Reading a Minibinder Interface: Worked Problems on a G Domain Protein

The target surface in these problems is a patchwork. Loops carrying serine, proline and small residues lie beside exposed arginines, an aspartate and a tyrosine, so a binder here must satisfy charge and also fill shallow, mixed ground. The target is a G domain-containing protein from Pseudorhodoferax sp. Leaf265, and the binder is an 89-residue minibinder.

Target sequence: MKTVLALSGSSNRGKSTTLNLVIDLLKAAYPHAQVEERRYKVDRTFVLVIDGRKVGVETQGDPASRLPTSLKRFVDAGCEVIVCACRSYGATTQSVEDLATRDYAIQWFAKDRSDHVADQARDNADVAKRIFEAVHRALDE
Starting binder sequence: MSDDLSPEEKEELKEEFKDWAEEQYGDDPEELREALREPDKEVPGEALSAAYVLARLGEIAEEELAAVREREANSGDEDVRVIAALLSQ

Co-folded model of the target and the binder:
Amino acid sequence: MKTVLALSGSSNRGKSTTLNLVIDLLKAAYPHAQVEERRYKVDRTFVLVIDGRKVGVETQGDPASRLPTSLKRFVDAGCEVIVCACRSYGATTQSVEDLATRDYAIQWFAKDRSDHVADQARDNADVAKRIFEAVHRALDE
Amino acid sequence: MSDDLSPEEKEELKEEFKDWAEEQYGDDPEELREALREPDKEVPGEALSAAYVLARLGEIAEEELAAVREREANSGDEDVRVIAALLSQ
Repeated sequence: MKTVLALSGSSNRGKSTTLNLVIDLLKAAYPHAQVEERRYKVDRTFVLVIDGRKVGVETQGDPASRLPTSLKRFVDAGCEVIVCACRSYGATTQSVEDLATRDYAIQWFAKDRSDHVADQARDNADVAKRIFEAVHRALDE
Repeated sequence: MSDDLSPEEKEELKEEFKDWAEEQYGDDPEELREALREPDKEVPGEALSAAYVLARLGEIAEEELAAVREREANSGDEDVRVIAALLSQ
């Protein structure tokens, strides 16, 4: 079953940091899998190939960013699991919702900003772990 | 899609765009002019971002800035359209 795991929220909620942690968890869990990765200043576009199965991750969900292009690229590449960030409204959210027309089941994750920097790091790590575990579940199905 | 957004949501998109553009792009006018002239096709907002940063640096003529914003108000990406229109006010 094809799945998109979408982390929604406004900017400055730690979405990029959280999804970068998901990439790090995936690389650690599959150290011999083929990796295709492009790094930007704070974001990455990432594909992991595990025994011919593909997981795509786009960490940037900002308005006017590359997200729609990355999602199209992941679909065309045959990614079974897509992990991305988006806003709660606007074109990025619509791009994620449109994946349902390509037979993707959508799982939504939300991220609220913490009041303290130390809480932000823990919250980012907690959400990243939940998303990583969801990737595992989607691959086992 | 833009017609469904509240005035507050549109303003929030604009401010997040400004923050993102300043975070992702440096302050080198030559690199910014290259991004404006030949924007990455994968990044719908790149031309608008480069023009915005150049304007912040005082490194773009008002006529050129206005032309970029008018063009990007007709972008295929709805968020780019909304943001370009708001920046033109």

The binder's first helix runs over the target's Tyr89, Arg87, Pro63 and Asp62. A binder loop around residues 42 to 45 meets Ala64, Thr69 and Arg73, and its fifth helix reaches Pro63, Ala64 and Ala91. Every mutation below is in the binder, and the parent sequence is the best design so far. All structures and outcomes here are computed by a prediction model, and no experiment has tested them.

Problem: Take the mutant Trp20Asn/Glu42Ser. Trp20, in helix 1, packs on the target's Asp62, Ala64 and Ser65. Glu42, in a loop, packs on Thr69, bonds to it through its backbone, and forms a salt bridge with Arg73. Is the mutant better, worse or the same as the parent sequence for binding?

Solution: About the same, by prediction, so the parent stays. Asn20 hydrogen-bonds to Asn12 and Asp62, while Ser42 keeps Thr69 but loses Arg73. The new polar contacts may offset the lost packing and charge pairing.

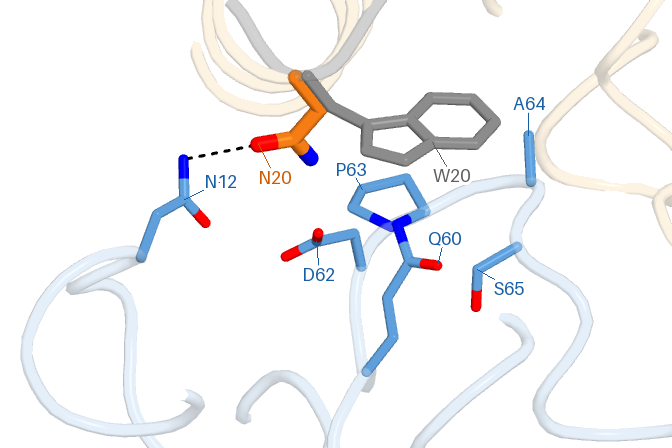
Trp20Asn near the target's Asn12, Asp62, Ala64 and Ser65, with the old side chain gray, the new one orange and the target's residues blue. Each close-up shows one of several predicted models, with close polar atoms joined by dashes; only those that persist from model to model count as bonds in the text.

Problem: Asp79, in helix 5, packs on the target's Pro63 and Ala91 and hydrogen-bonds to the backbone of Ala91. What is the binding verdict on Asp79Ala?

Solution: Strongly unfavorable: much weaker binding is predicted, and the parent stays. The model finds no placement it trusts. Alanine cannot make the side-chain hydrogen bond, which is a likely part of the loss.

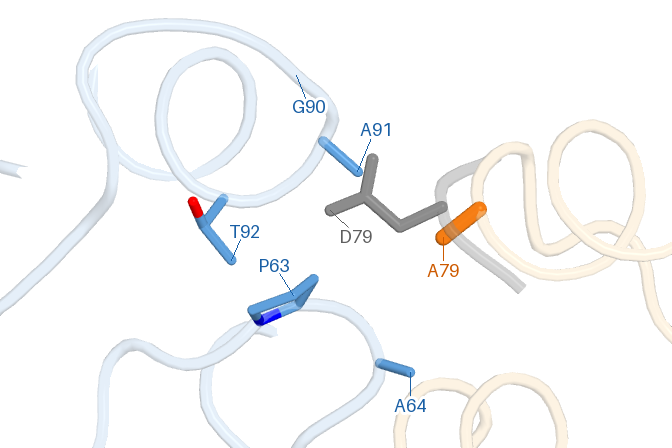
Asp79Ala laid onto the parent's pose, near the target's Pro63 and Ala91.

Problem: Now Glu12Lys/Trp20Arg, both in helix 1. Glu12 forms a salt bridge with the target's Arg87 and a hydrogen bond to Tyr89; Trp20 packs on Asp62, Ala64 and Ser65. Which direction does binding move?

Solution: Downward, the model predicts, and the parent is kept. No reliable contacts emerge for the mutant. Lys12 would put positive charge near Arg87, a plausible cause, but the pair does not separate the two mutations.

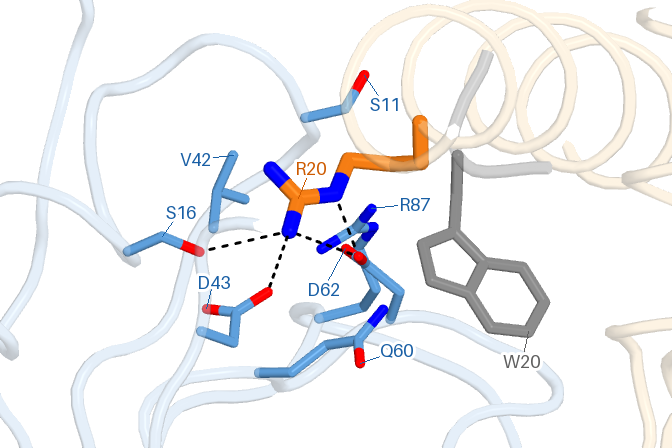
Trp20Arg near the target's Asp43, Asp62 and Arg87.

Problem: In a hypothetical where the parent sequence acquires Glu12Asp, the negative charge facing the target's Arg87 and Tyr89 remains, on a side chain one carbon shorter. Which direction would binding move?

Solution: Downward, most likely, according to the prediction; the parent stays. The mutant's pose is uncertain, so its contacts cannot be read. The shorter side chain may not reach its partners as well.

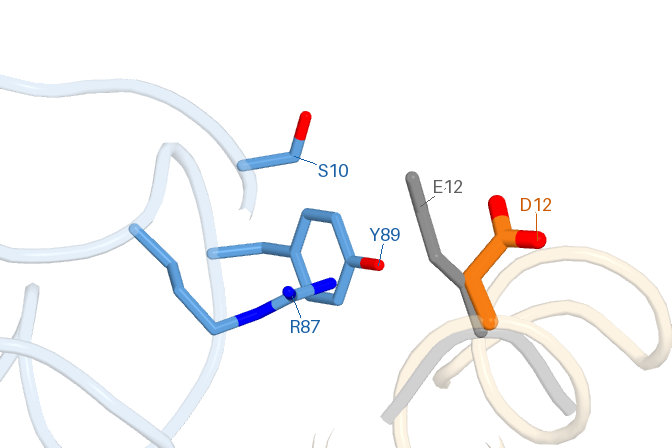
Glu12Asp near the target's Arg87 and Tyr89.

Problem: Say we engineer Val43Leu into the binder. Val43 sits in the loop and only grazes the target's Ala64, Ser65 and Arg66. Gain, loss, or no real change in binding?

Solution: A large loss is predicted, and the parent stays. Val43's light contacts do not explain so big an effect, and the mutant has no dependable pose. Leucine's extra size may be hard to fit here.

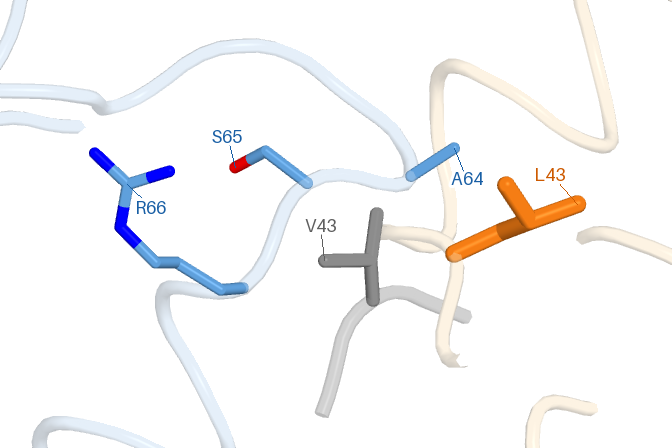
Val43Leu laid onto the parent's pose, near the target's Ala64, Ser65 and Arg66.

Problem: Consider Asp79Tyr/Ile83Leu in helix 5. Asp79 packs on the target's Pro63 and Ala91 and hydrogen-bonds to Ala91's backbone, while Ile83 has only a faint touch on Pro63. Is the mutant better, worse or the same as the parent?

Solution: Far worse, by prediction, so the parent is retained. The model cannot place this interface with confidence. Tyrosine replaces a small charged side chain with a bulky aromatic one, a plausible problem, though Ile83Leu is not tested separately.

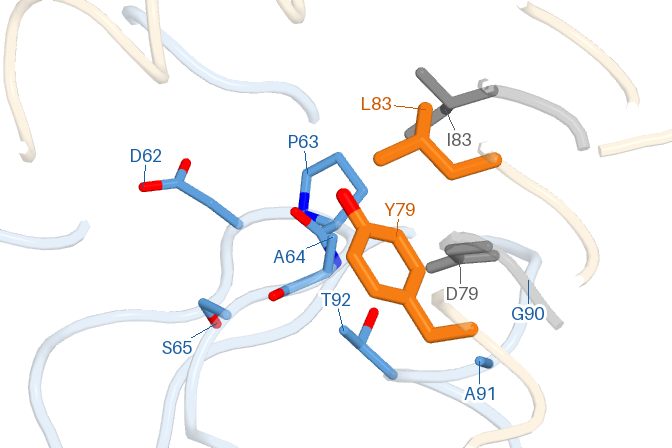
Asp79Tyr and Ile83Leu laid onto the parent's pose, near the target's Pro63 and Ala91.

Problem: What is the verdict on Glu42Gln/Gly45Trp? In the binder's loop, Glu42 contacts the target's Thr69 and pairs with Arg73, and Gly45 shares a backbone-to-backbone hydrogen bond with Ala64.

Solution: Very unfavorable: the model predicts much weaker binding, and the parent stays. It offers no trustworthy pose. Tryptophan is far larger than glycine and may crowd the loop; glutamine also gives up Glu42's charge, so blame remains shared.

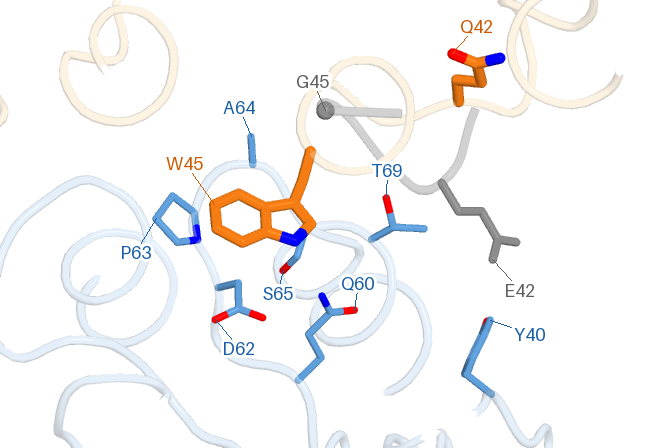
Glu42Gln and Gly45Trp near the target's Ala64 and Thr69.

Problem: Trp20Arg returns, this time alone. The tryptophan packs on the target's Asp62, Ala64 and Ser65. Which way does binding move?

Solution: Nowhere much; predicted binding stays flat, and the parent is unchanged. Arg20 forms salt bridges with Asp43 and Asp62, which may repay the lost packing. Nearby, Glu42 gains a salt bridge with Arg66 but loses its backbone bond to Thr69. This result shifts suspicion for the earlier double mutant toward Glu12Lys, or toward the combination.

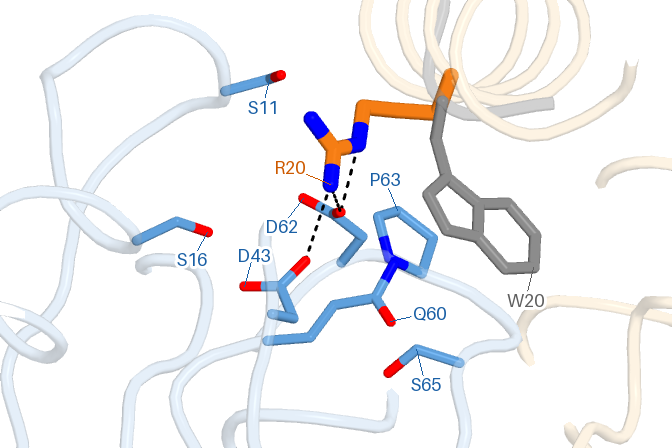
Trp20Arg, as a single mutation, near the target's Asp43 and Asp62.

Problem: Suppose the parent sequence acquires Leu13Val/Glu23Tyr. In helix 1, Leu13 packs on the target's Pro63 and Arg87, and Glu23 packs on Val42. Where would binding go?

Solution: Probably nowhere; the prediction is about level, and the parent stays. Val13 keeps Pro63 but loses Arg87, Tyr23 still packs on Val42, and Glu42 gains a salt bridge with Arg66. Small losses and gains may cancel.

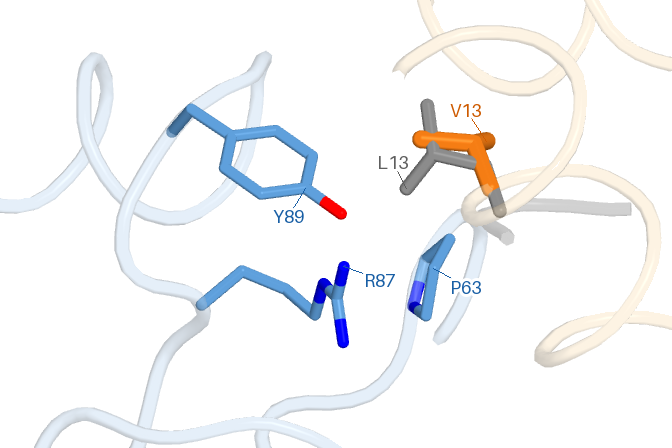
Leu13Val near the target's Pro63 and Arg87.

Problem: Say we engineer Val43Tyr, placing a large aromatic ring where valine lightly brushes the target's Ala64, Ser65 and Arg66. Gain, loss, or no real change?

Solution: A loss is predicted, and the parent stays. The mutant's contacts are too uncertain to interpret. As with leucine, greater size is a possible cause, not a demonstrated one.

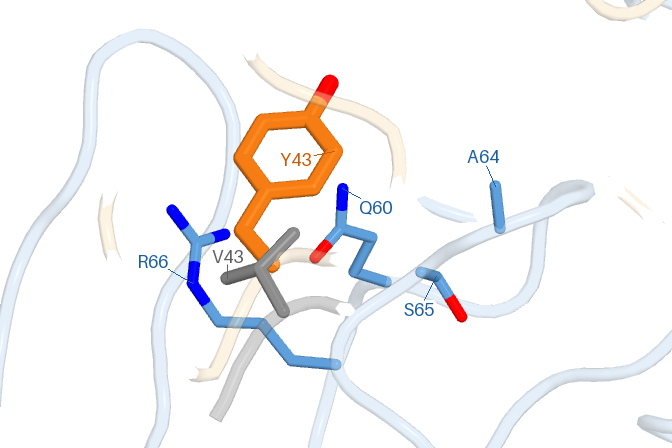
Val43Tyr near the target's Ala64, Ser65 and Arg66.

Problem: Glu16, in helix 1, packs on the target's Ser10, Ser11, Pro63 and Arg87, hydrogen-bonds to Ser11's backbone and forms a salt bridge with Arg87. Asp77, in a loop, lies at the edge of Ala64 and Ala91. Is Glu16Leu/Asp77Ser better, worse or the same as the parent?

Solution: Much worse, the model predicts, so the parent is kept. No firm pose is available. Leucine cannot pair with Arg87, a likely cost, although Asp77Ser may contribute.

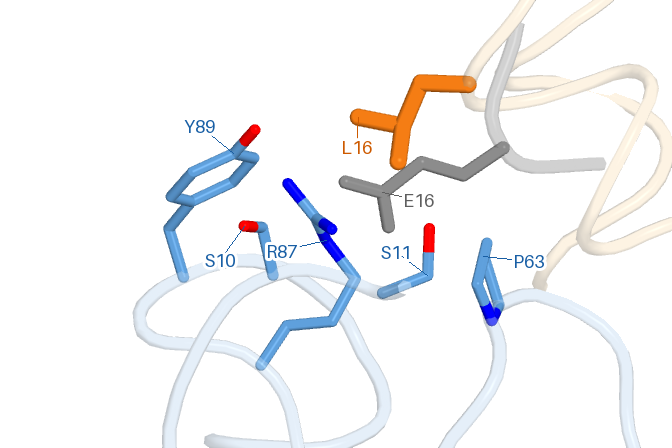
Glu16Leu laid onto the parent's pose, near the target's Ser11, Pro63 and Arg87.

Problem: What is the verdict on Leu13Thr? The leucine packs on the target's Pro63 and Arg87.

Solution: Favorable: stronger binding is predicted, and Leu13Thr joins the parent. Thr13 keeps both contacts and adds a hydrogen bond to Arg87, a likely benefit of its polar group. Elsewhere, Gln24's backbone bonds to Lys41 and Asp79 packs on Ala64, while Glu12 loses its salt bridge with Arg87 and Asp79 its bond to Ala91's backbone.

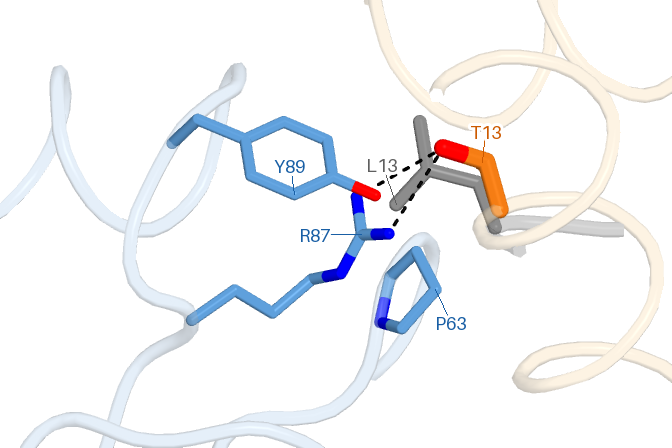
Leu13Thr near the target's Pro63 and Arg87.

Problem: With Thr13 in place, Glu16 packs on the target's Ser11 and Pro63 and pairs with Arg87. Which direction does binding move with Glu16Lys?

Solution: Steeply downward, by prediction; the parent stays. The mutant's arrangement is unresolved. Reversing the charge beside Arg87 is a plausible cause.

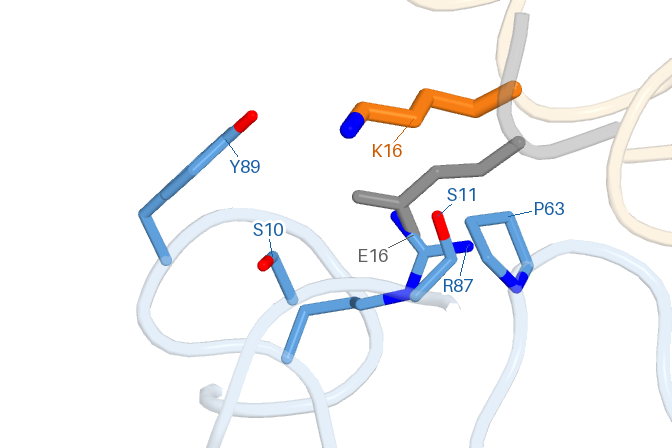
Glu16Lys near the target's Ser11, Pro63 and Arg87.

Problem: Imagine the parent acquires Glu9Ile. Glu9, in helix 1, packs on the target's Tyr89. Which direction would binding move?

Solution: Sharply downward, most likely, in the model's view, and the parent stays. There is no confident placement to inspect. Packing alone does not explain why greasy isoleucine fares so badly beside an aromatic residue.

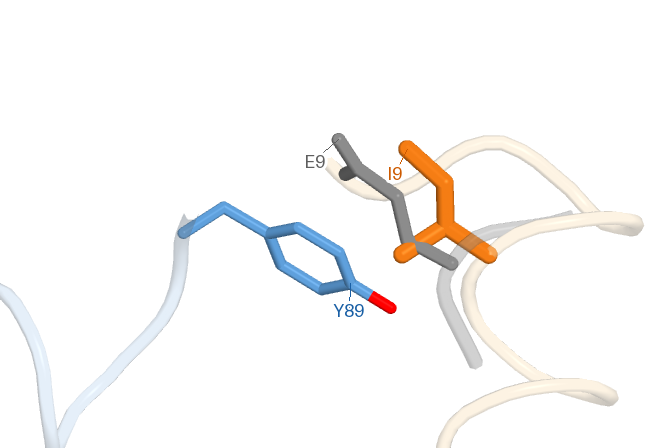
Glu9Ile laid onto the parent's pose, near the target's Tyr89.

Problem: Say we engineer Glu12Phe. In this parent, Glu12 hydrogen-bonds to the target's Tyr89. Gain, loss, or no real change?

Solution: A large predicted loss, leaving the parent as it was. The new contacts cannot be assigned. Phenylalanine's side chain cannot hydrogen-bond as glutamate's does, which probably matters.

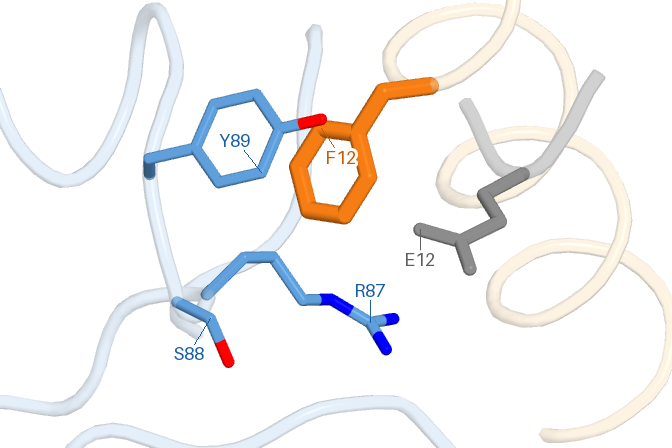
Glu12Phe near the target's Arg87 and Tyr89.

Problem: Next comes Glu16Arg/Gln24Tyr in helix 1. Glu16 packs on the target's Ser11 and Pro63 and pairs with Arg87; Gln24's backbone bonds to Lys41. Is the mutant better, worse or the same as the parent?

Solution: Better, by prediction, and both mutations are carried forward. Arg16 switches its salt bridge to Asp62. Tyr24 packs on Tyr40, Lys41, Val42 and Gln60 and hydrogen-bonds to Asp43. Tyrosine's broad, polar-tipped ring may suit this mixed patch, but the pair alone cannot assign credit.

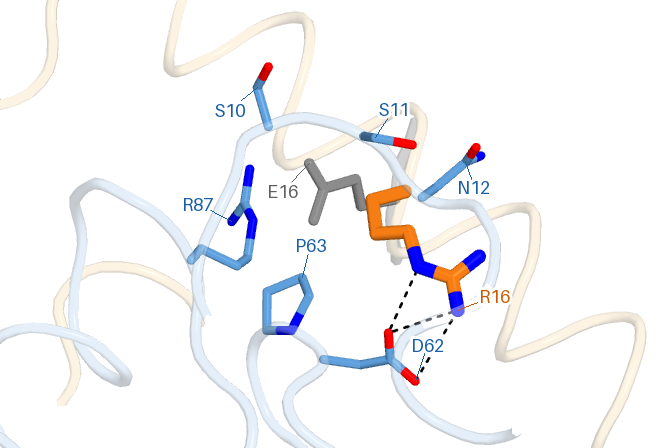
Glu16Arg near the target's Asp62, Pro63 and Arg87.

Problem: What is the verdict on Arg16Glu, which restores the original residue while keeping Tyr24? Arg16 packs on the target's Pro63 and pairs with Asp62.

Solution: Favorable: stronger binding is predicted, and Glu16 enters the parent. It again pairs with Arg87 and still packs on Pro63. Opposite charges there are a likely advantage. The parent now differs from the earlier Thr13 design only by Tyr24, so the two gains together credit Gln24Tyr.

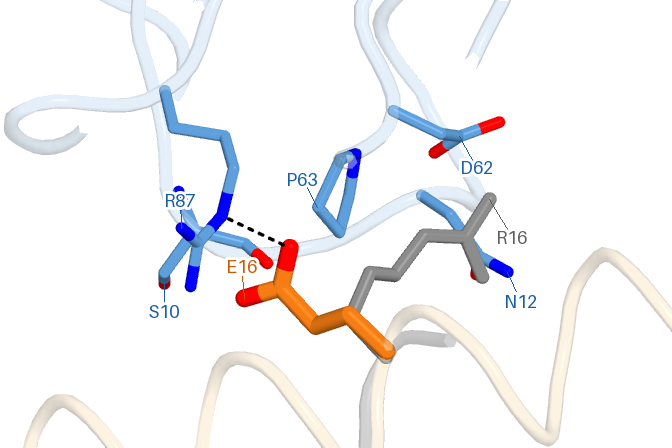
Arg16Glu near the target's Asp62, Pro63 and Arg87.

Problem: Thr13 packs on and hydrogen-bonds to the target's Arg87, also touching Pro63; Glu16 packs on Pro63 and pairs with Arg87. Which way does binding move with Thr13Glu/Glu16Asp?

Solution: Far downward, the model predicts, so the parent stays. Glu13 keeps only Pro63. Asp16 retains both contacts but sits close to Asp62, whose like charge may repel it. New contacts from Glu12 to Arg87 and Ile83 to Pro63 evidently do not compensate.

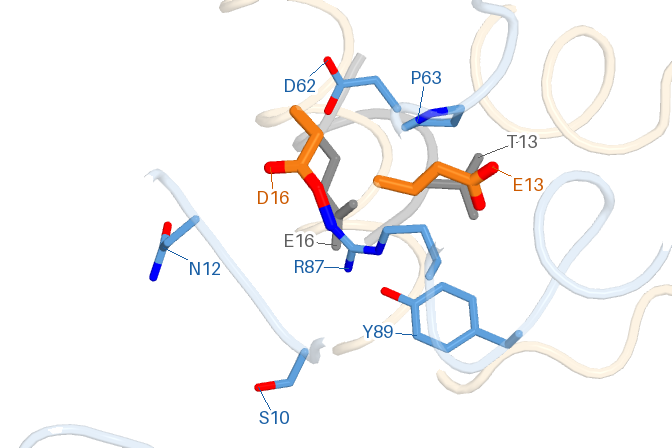
Thr13Glu and Glu16Asp near the target's Asp62, Pro63 and Arg87.

Problem: Suppose the parent acquires Thr13Glu/Trp20Phe. Thr13 contacts the target's Pro63 and Arg87; Trp20 packs on Asp62 and Ser65 and hydrogen-bonds to Pro63's backbone. Which direction would binding move?

Solution: Strongly downward, most likely, by prediction, and the parent stays. Glu13 bonds to Tyr89 instead, and Phe20 keeps only Asp62. Glu9 and Glu12 lose Tyr89, and Glu16 loses Pro63, despite new contacts with Ala64 from Pro44 and Asp79. Phenylalanine cannot make tryptophan's side-chain hydrogen bond, one possible cost among several.

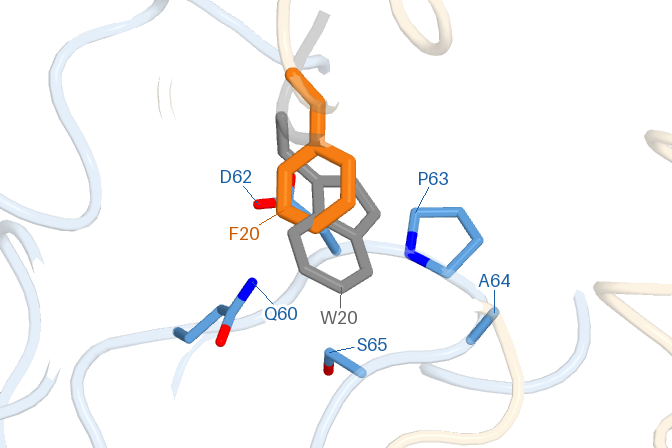
Trp20Phe near the target's Asp62, Pro63 and Ser65.

The overall best is therefore the parent carrying Leu13Thr and Gln24Tyr, predicted to bind far better than the starting design.

Final binder sequence: MSDDLSPEEKEETKEEFKDWAEEYYGDDPEELREALREPDKEVPGEALSAAYVLARLGEIAEEELAAVREREANSGDEDVRVIAALLSQ

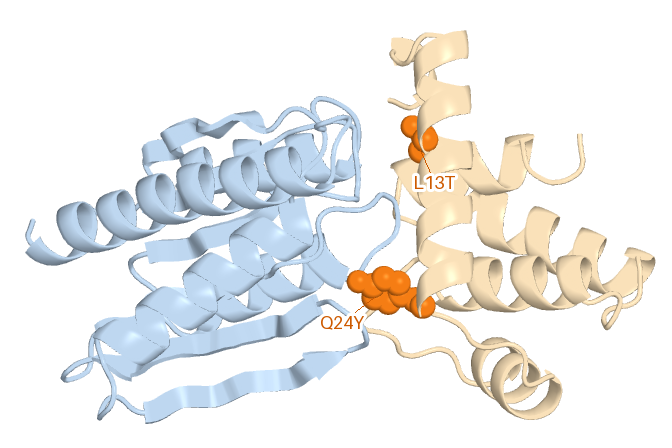
The whole final complex, with the target pale blue, the binder pale orange and the side chains that differ from the start shown as orange spheres.

What does this target want from a binder? The predictions favor a first helix with glutamate at 9, 12 and 16, facing Tyr89, Pro63 and Arg87. At 12, even aspartate is predicted to weaken binding. At 16, glutamate is favored over arginine in a direct comparison, and lysine fares badly. Position 13 favors a small polar threonine that reaches Arg87; valine looks tolerable, while glutamate appears only in poor pairs, so its own cost is unproven. Position 24 favors tyrosine, which covers the Tyr40 to Val42 stretch and bonds to Asp43.

Position 20 is more forgiving: tryptophan packs well, yet arginine alone is predicted to do about as well. Aspartate at 79 looks important for Ala91, since alanine alone is strongly disfavored. In the loop, valine at 43 is best left alone, and glycine at 45 is probably safer than a bulky residue. Glu42 makes several charged contacts in the final model, but its separate value is untested. Above all, the predictions advise against positive charge beside Arg87 without another partner, and against added bulk where the loop runs close to the target.